# Editing a nanobody against a plant U-box domain

The target is the U-box domain of U-box domain-containing protein 28 from Arabidopsis thaliana.

Target sequence: TVPCFFKCPISLDVMKSPVSLSTGVTYDRVSIQRWLDDGNNTCPATMQILQNKEFVPNLTLHRLIDHWSDSINRR

Starting nanobody, numbered sequentially along the chain: QVQLVESGGGLVQPGGSLRLSCAASGFTISNNAMTWVRQAPGKGPEWIATIYPGGNLFYDDSTKGRFTISRDNAKNTLYLQMTSLKPEDTALYYCAKLRYYFGGGSGVEIEYRGPGTQVTVSS

Here is the predicted structure of the unmutated complex.
């Protein structure tokens, strides 16, 4: 089973490039970028209005997802 | 207590249309992220569309343009309008209330779901 913490709150799929908003919520880069490009100015999970559209990579989560993915997909 | 009850499924010919309904009780759908999911036999669940408390929408690419999510807040009911149906759309369709995780980790899971309504697309 896919851990719930690895799923993007927007796409509901495993994140490939997790990025965090200033609200502390992490999304897949493609999904949150599309959300913002569509004209939305809110964090989908918290409904907070974003002061800016910046997001930063969540490297720890990315490594955890990669490790998990390697453990189930190796071989 | 929370309940989600889907309806509107059935047998339909390719190219046809159906509107699925999801009647919610025990919580207010407009205050929550609500999603439609389908699952065909032998396959994992497939997310279709989500409507967020503010009315914002997100669609999965696989059905984008053919399926439309909506809600009627007065009836506390979620809808999925399906058009141009294809045999590969055959599945059990269910609605779900999402729970988000915040803080240092983030994520999402289905908190509550209904039993689903069967959609079968066949000549």
């Amino acid at each position: 089973t896919v851990p719930c913490f690895f799923k993007c709150p927007i796409s509901l799929d495993v994140m490939k490039s997790p990025v965090s908003l200033s609200t502390g919520v992490t999304y897949d880069r493609v999904s949150i970028q599309r959300w913002l490009d569509d004209g939305n100015n809110t964090c989908p999970a918290t409904m907070q209005i974003l002061q800016n559209k910046e997001f930063v990579p969540n490297l720890t989560l990315h490594r955890l997802i990669d490790h998990w993915s390697d453990s189930i997909n190796r071989r | 207590q929370v309940q989600l009850v889907e309806s509107g499924g059935g047998l339909v010919q390719p190219g046809g249309s159906l509107r699925l309904s999801c009647a919610a009780s025990g919580f207010t759908i407009s205050n929550n992220a609500m999603t439609w999911v389908r699952q065909a036999p032998g396959k994992g669940p497939e997310w279709i569309a989500t409507i967020y408390p503010g009315g914002n929408l997100f669609y999965d690419d696989s059905t984008k343009g053919r399926f439309t999510i909506s809600r009627d807040n007065a009836k506390n009911t979620l809808y999925l309008q399906m058009t141009s149906l294809k045999p590969e759309d055959t599945a059990l369709y269910y609605c779900a209330k999402l729970r988000y995780y915040f803080g240092g980790g983030s994520g999402v899971e289905i908190e509550y779901r209904g039993p689903g309504t069967q959609v079968t697309v066949s000549s």

Every structure and every effect on binding described here comes from computation, not from experiment.

## Variant 1: L57P

The binder is altered by L57P in CDR2, and its predicted grip on the target tightens greatly. Neither leucine nor proline makes a steady target contact here, so the effect appears indirect. The binder's Trp47 gains packing against target Ile10 and Ser11, and its Tyr52 reaches target Met47. In exchange, target Leu12 loses its contact with binder Thr35 and its backbone hydrogen bond with Trp47, while binder Asn56 eases away from target Trp35.

Proline restricts the backbone and may hold CDR2 in a shape that seats its neighbours better. This variant becomes the running best.

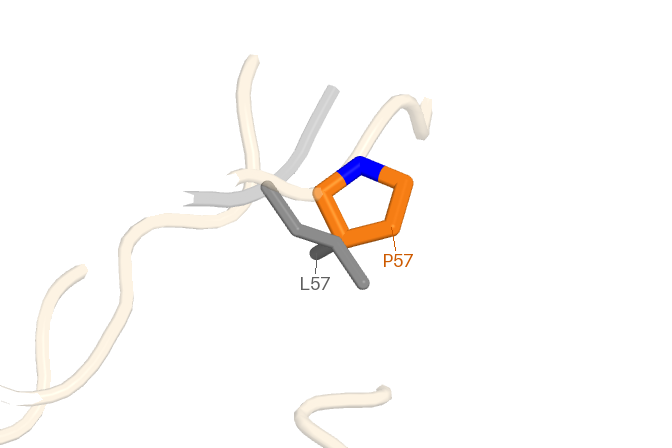
L57P is shown with the old side chain gray and the new one orange; target residues, otherwise blue, are too distant to be drawn. In every panel, a dashed line is a polar contact in that particular model; the discussion ignores those that don't recur across predictions.

## Variant 2: F58L

The way I read the prediction, F58L in CDR2 is a large loss for binding. The binder's Phe58 lies against target Ile10 and the helical residues Arg34, Trp35 and Asp38. With leucine, the binder cannot be placed reliably. Leucine is hydrophobic too, which suggests that this patch needs the ring's broad, flat face.

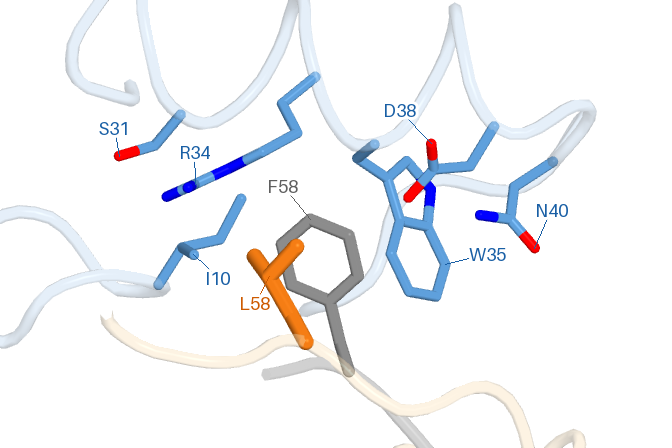
F58L is shown with target Ile10, Arg34, Trp35 and Asp38.

## Variant 3: Y52F

Grafting Y52F onto the running best sharply loosens its modelled grip. In CDR2, Tyr52 rests against target Trp35, Pro44 and Met47. Phenylalanine keeps Trp35 and Pro44 but trades Met47 for Ile10.

Elsewhere, binder Asn56 gains contacts, but binder Lys64 loses its salt bridge to target Asp38, and binder Asp60 approaches the like-charged target Asp13. The tyrosine hydroxyl may therefore help set how this whole face sits.

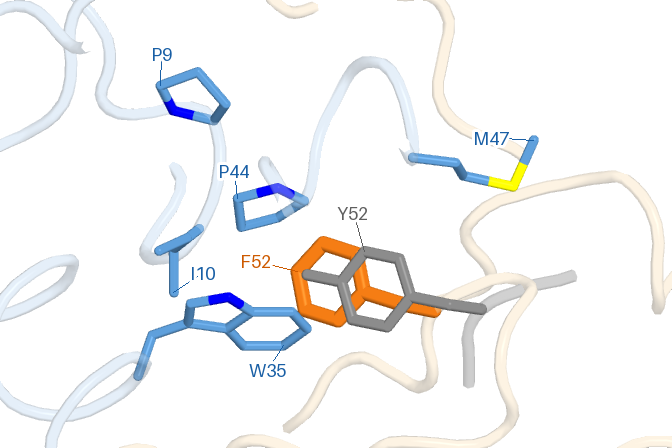
Y52F is shown among target Ile10, Trp35, Pro44 and Met47.

## Variant 4: L98F

Once L98F is introduced into CDR3, the nanobody is predicted to bind far more weakly. Both side chains touch target Leu12. Farther off, binder Phe58 loses target Asp38, and binder Asn56 gains a hydrogen bond to target Asn40. These small shifts do not explain so large a drop, though the bulkier ring may fit poorly.

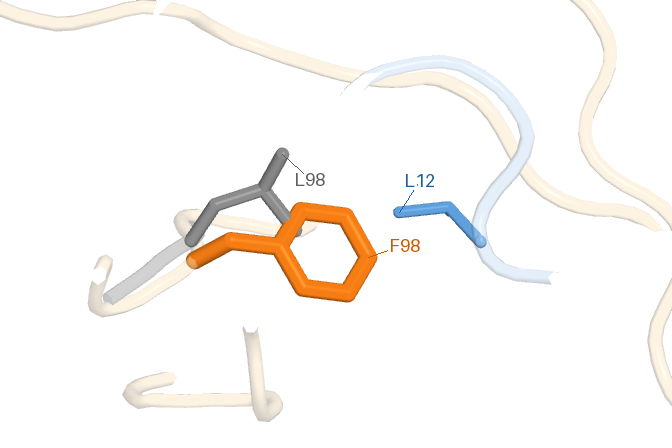
L98F is shown beside target Leu12.

## Variant 5: F58V

The binder is altered by F58V, and its computed grip is much loosened. No dependable binding arrangement emerges. Valine is short and branched near the backbone, so it probably cannot span from target Ile10 to the helix as phenylalanine does.

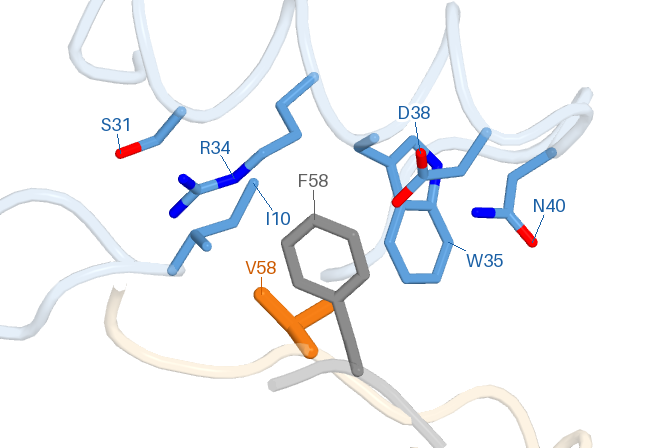
F58V is shown near target Ile10, Arg34, Trp35 and Asp38.

## Variant 6: V108D

As I see it, V108D in CDR3 is a heavy predicted loss for binding. The binder's Val108 nestles against target Lys7, Pro9 and Leu12 and makes a main-chain hydrogen bond with target Cys4. Aspartate leaves the binder's position uncertain. The cost of burying a charge on this largely nonpolar patch likely outweighs any attraction to the lysine.

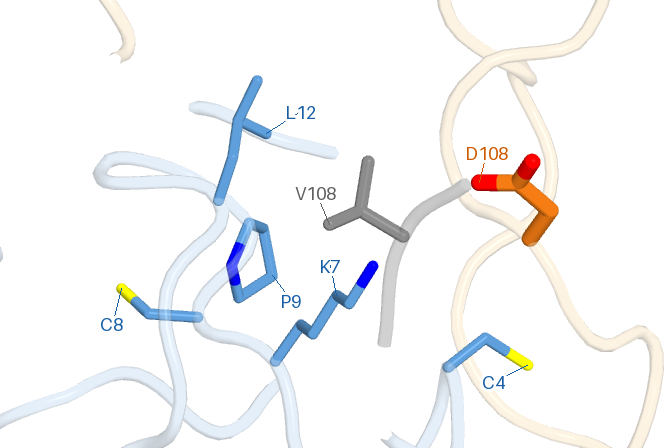
V108D is laid onto the earlier design's pose, beside target Cys4, Lys7, Pro9 and Leu12.

## Variant 7: V108A

Grafting V108A onto the running best loosens its predicted grip. Alanine still touches target Pro9, but gives up Lys7, Leu12 and the hydrogen bond to Cys4. The penalty is milder than with aspartate, consistent with a site that tolerates underfilling better than charge.

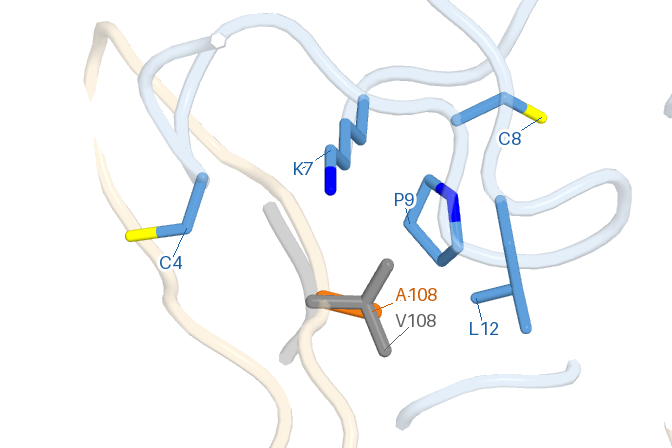
V108A is shown with target Cys4, Lys7, Pro9 and Leu12.

## Variant 8: F58E

Once F58E is introduced, the nanobody is expected to be a far weaker binder. Glutamate could in principle pair with target Arg34, yet no convincing complex results. It removes the ring and would put negative charge near target Asp38, and either could be responsible.

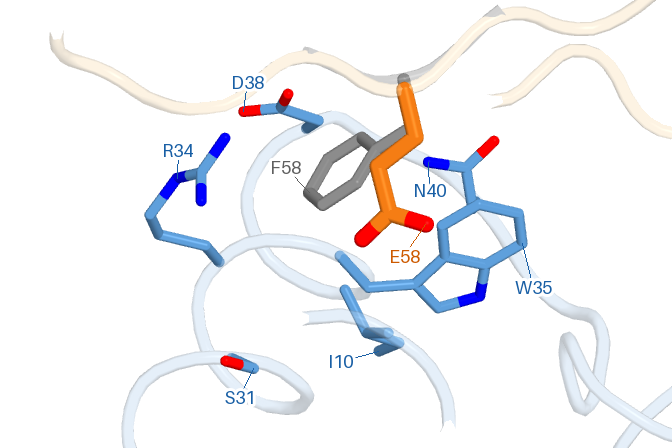
F58E is laid onto the earlier design's pose, near target Ile10, Arg34, Trp35 and Asp38.

## Variant 9: G107Y

The binder is altered by G107Y in CDR3, which weakens its modelled hold. Gly107 only grazes target Cys4, Phe5, Lys7 and Pro9. Tyrosine settles against Phe5, but binder Tyr101 loses both Cys4 and Phe5, and binder Phe58 loses target Asp38. The new ring seems to compete with Tyr101 for the same surface.

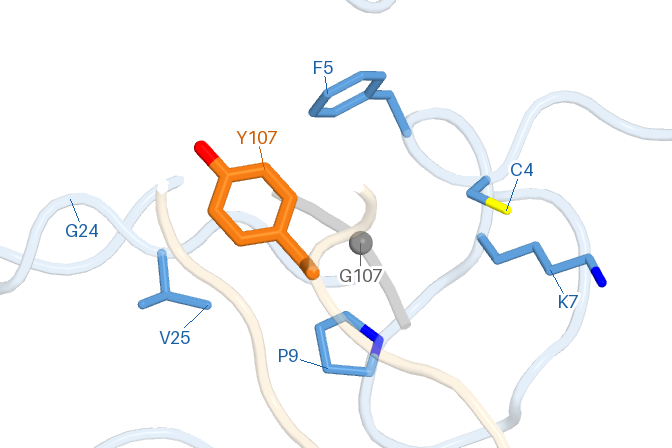
G107Y is shown with target Cys4, Phe5, Lys7 and Pro9.

## Variant 10: Y100Q

I read Y100Q in CDR3 as a major loss for predicted binding. The binder's Tyr100 covers target Pro9 and Ala45, and with glutamine the docking becomes unreliable. A flexible polar amide is presumably a poor substitute for a ring over these small nonpolar residues.

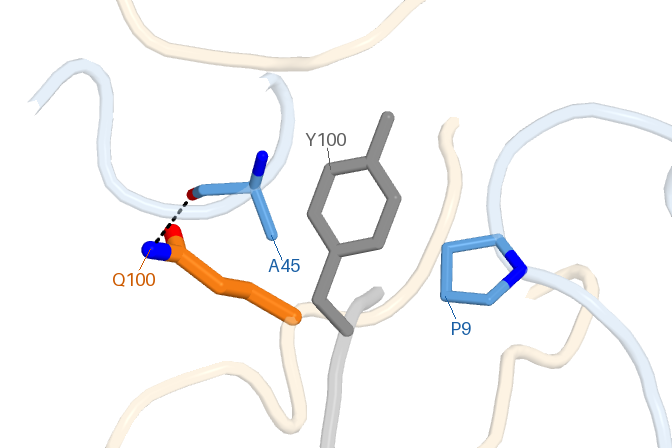
Y100Q is shown beside target Pro9 and Ala45.

## Variant 11: N56A

Grafting N56A onto the running best greatly loosens its computed grip. This CDR2 asparagine merely brushes target Trp35, Asn40 and Met47, yet the alanine variant finds no trustworthy placement. Such light contacts do not account for the result. Asparagine often supports tight turns, so it may be shaping the loop.

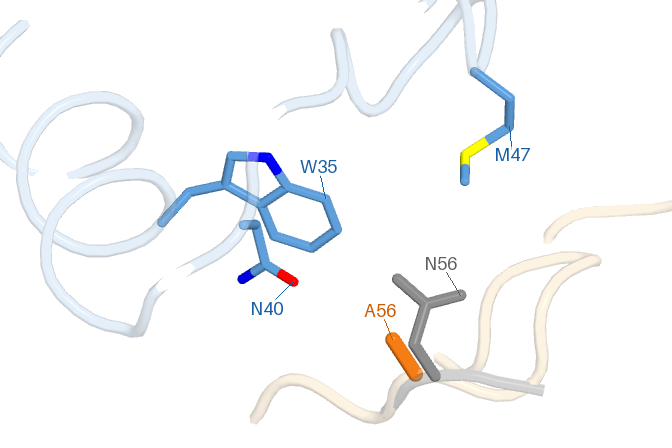
N56A is shown near target Trp35, Asn40 and Met47.

## Variant 12: Y100P

With Y100P introduced, predicted binding becomes much weaker, and the complex is poorly defined. Like glutamine, proline removes the aromatic cover from target Pro9 and Ala45. It may also distort the CDR3 backbone.

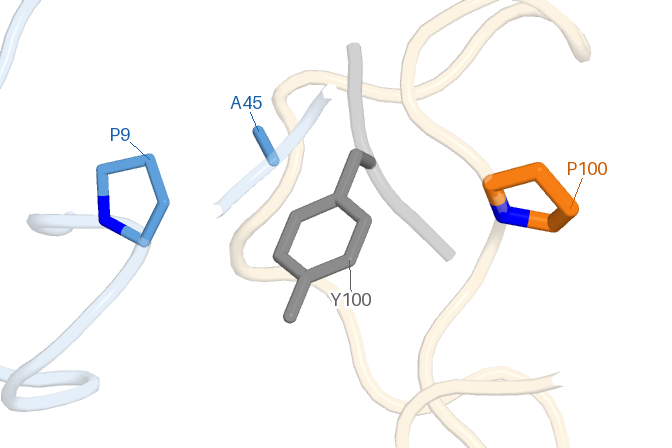
Y100P is laid onto the earlier design's pose, beside target Pro9 and Ala45.

## Variant 13: Y52H

The binder is altered by Y52H, and its expected grip slackens greatly. Histidine retains target Trp35 and Pro44 but loses Met47. Although binder Asn56 gains a hydrogen bond, binder Trp47, Phe58 and Asp61 lose packing against target Ile10, Asp38 and Arg34, respectively. Both replacements for Tyr52 thus give up Met47 and disturb other contacts, suggesting that tyrosine's full reach matters.

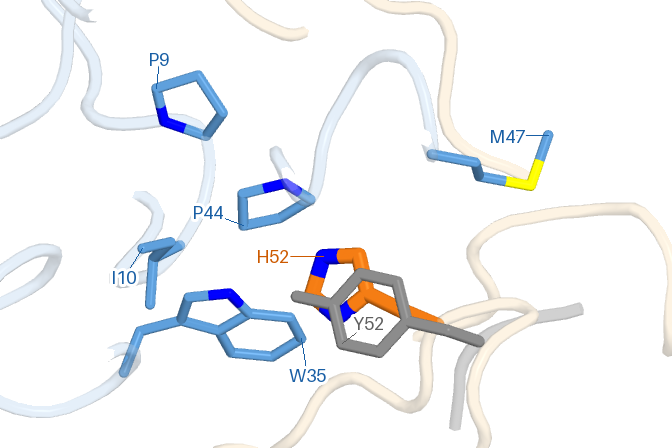
Y52H is shown among target Trp35, Pro44 and Met47.

## Variant 14: Y101I

The way I see it, Y101I in CDR3 is a predicted gain for binding. Isoleucine lies against target Cys4 and Phe5 just as tyrosine does, so the contacts leave the gain unexplained. A compact hydrophobic group may simply fit more comfortably. The running best now carries L57P/Y101I.

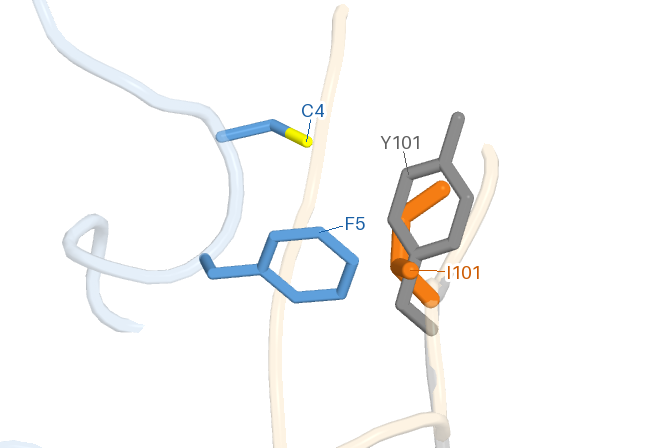
Y101I is shown beside target Cys4 and Phe5.

## Variant 15: F58L

Grafting F58L onto the updated running best severely loosens its predicted grip. As in variant 2, the binder has no reliable placement. The improvement in CDR3 apparently cannot make up for removing the ring from target Ile10 and the adjacent helix.

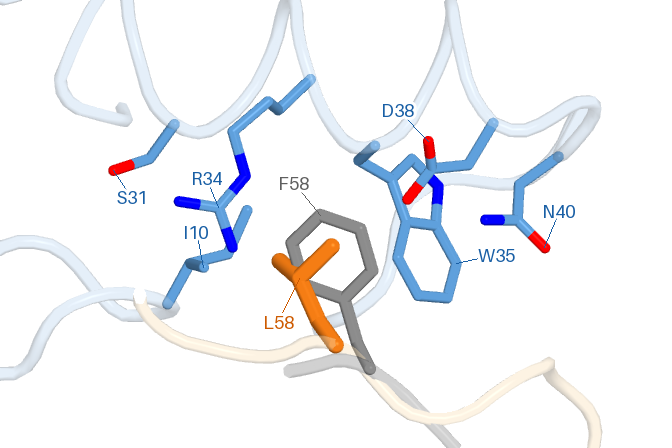
F58L is shown among target Ile10, Arg34, Trp35 and Asp38.

## Variant 16: S106G

Once S106G is introduced into CDR3, the nanobody becomes a tighter binder in the prediction. Ser106 touches target Val25 and Thr26 and hydrogen bonds to the Thr26 backbone. Glycine exchanges these contacts for a main-chain hydrogen bond with target Phe5.

Its neighbours gain as well: the backbone of binder Gly104 bonds to target Thr26 and Asn58, and binder Gly107 pairs with the backbone of target Cys4. Glycine's freedom plausibly lets the loop lie closer to the target. The edit joins the running best.

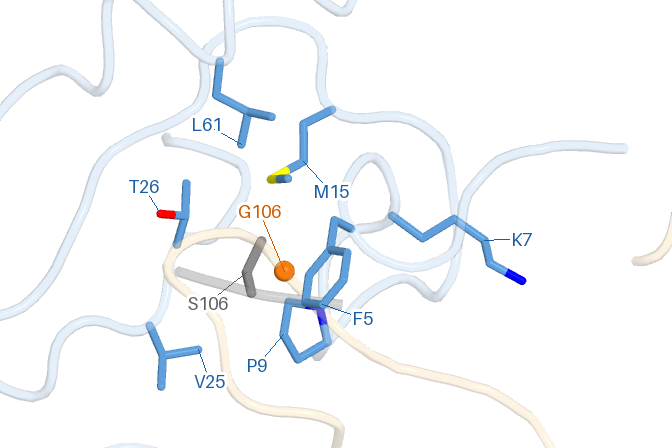
S106G is shown with target Phe5, Val25 and Thr26.

## Variant 17: I101Y

The binder is altered by I101Y, restoring the original residue, and its modelled grip loosens. Isoleucine now rests on target Phe5, whereas tyrosine meets Cys4 instead, and binder Gly107 loses its hydrogen bond to Cys4. The larger ring may crowd the loop. Isoleucine is favored with either serine or glycine at position 106, and it stays.

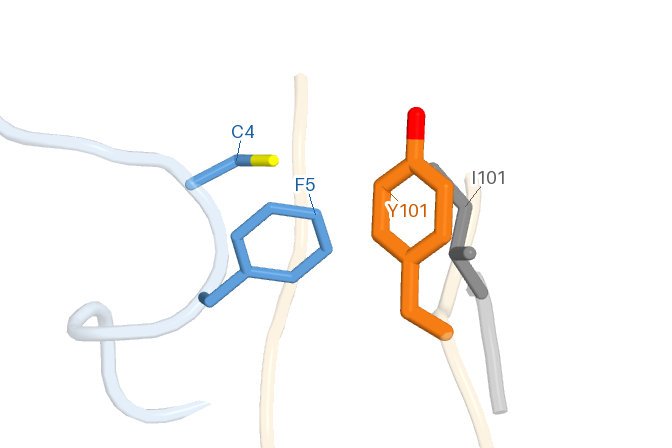
I101Y is shown beside target Cys4 and Phe5.

## The resulting design

The overall best design carries L57P/Y101I/S106G. It has a confidently modelled interface and is predicted to bind far better than the starting nanobody.

Final sequence: QVQLVESGGGLVQPGGSLRLSCAASGFTISNNAMTWVRQAPGKGPEWIATIYPGGNPFYDDSTKGRFTISRDNAKNTLYLQMTSLKPEDTALYYCAKLRYIFGGGGGVEIEYRGPGTQVTVSS

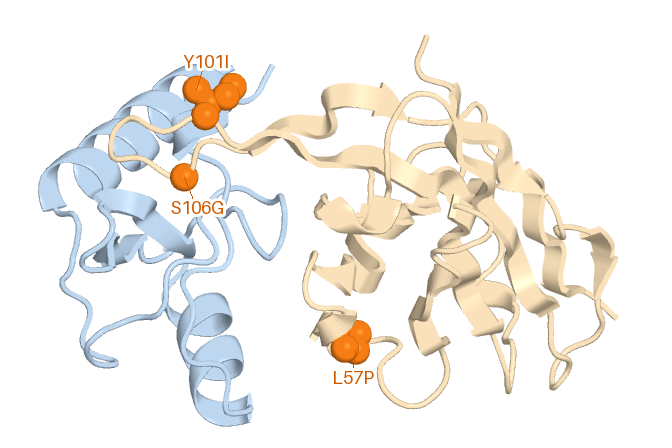
The whole final complex is shown with the target pale blue, the binder pale orange and the side chains that differ from the start as orange spheres.

## What this target wants from a binder

The predictions favor aromatic side chains at binder positions 52, 58 and 100. Tyrosine at 52 reaches target Trp35, Pro44 and Met47, phenylalanine at 58 bridges target Ile10 and the helix, and tyrosine at 100 covers target Pro9 and Ala45. Around target Leu12 and Phe5, they favor medium-sized aliphatic groups, supplied by binder Leu98, Val108 and Ile101. Packing by binder Trp47, Pro53 and Phe102 and a salt bridge from binder Asp61 to target Arg34 also feature, though no variant tests them.

Loop shape appears to matter too. The predictions prefer Asn56 and Pro57 in CDR2, despite little direct contact, and a glycine run from 104 to 107 in CDR3 that offers the target backbone hydrogen bonds. They disfavor shrinking the aromatic anchors or Val108, placing negative charge at 58 or 108, and putting bulky rings at 98, 101 or 107.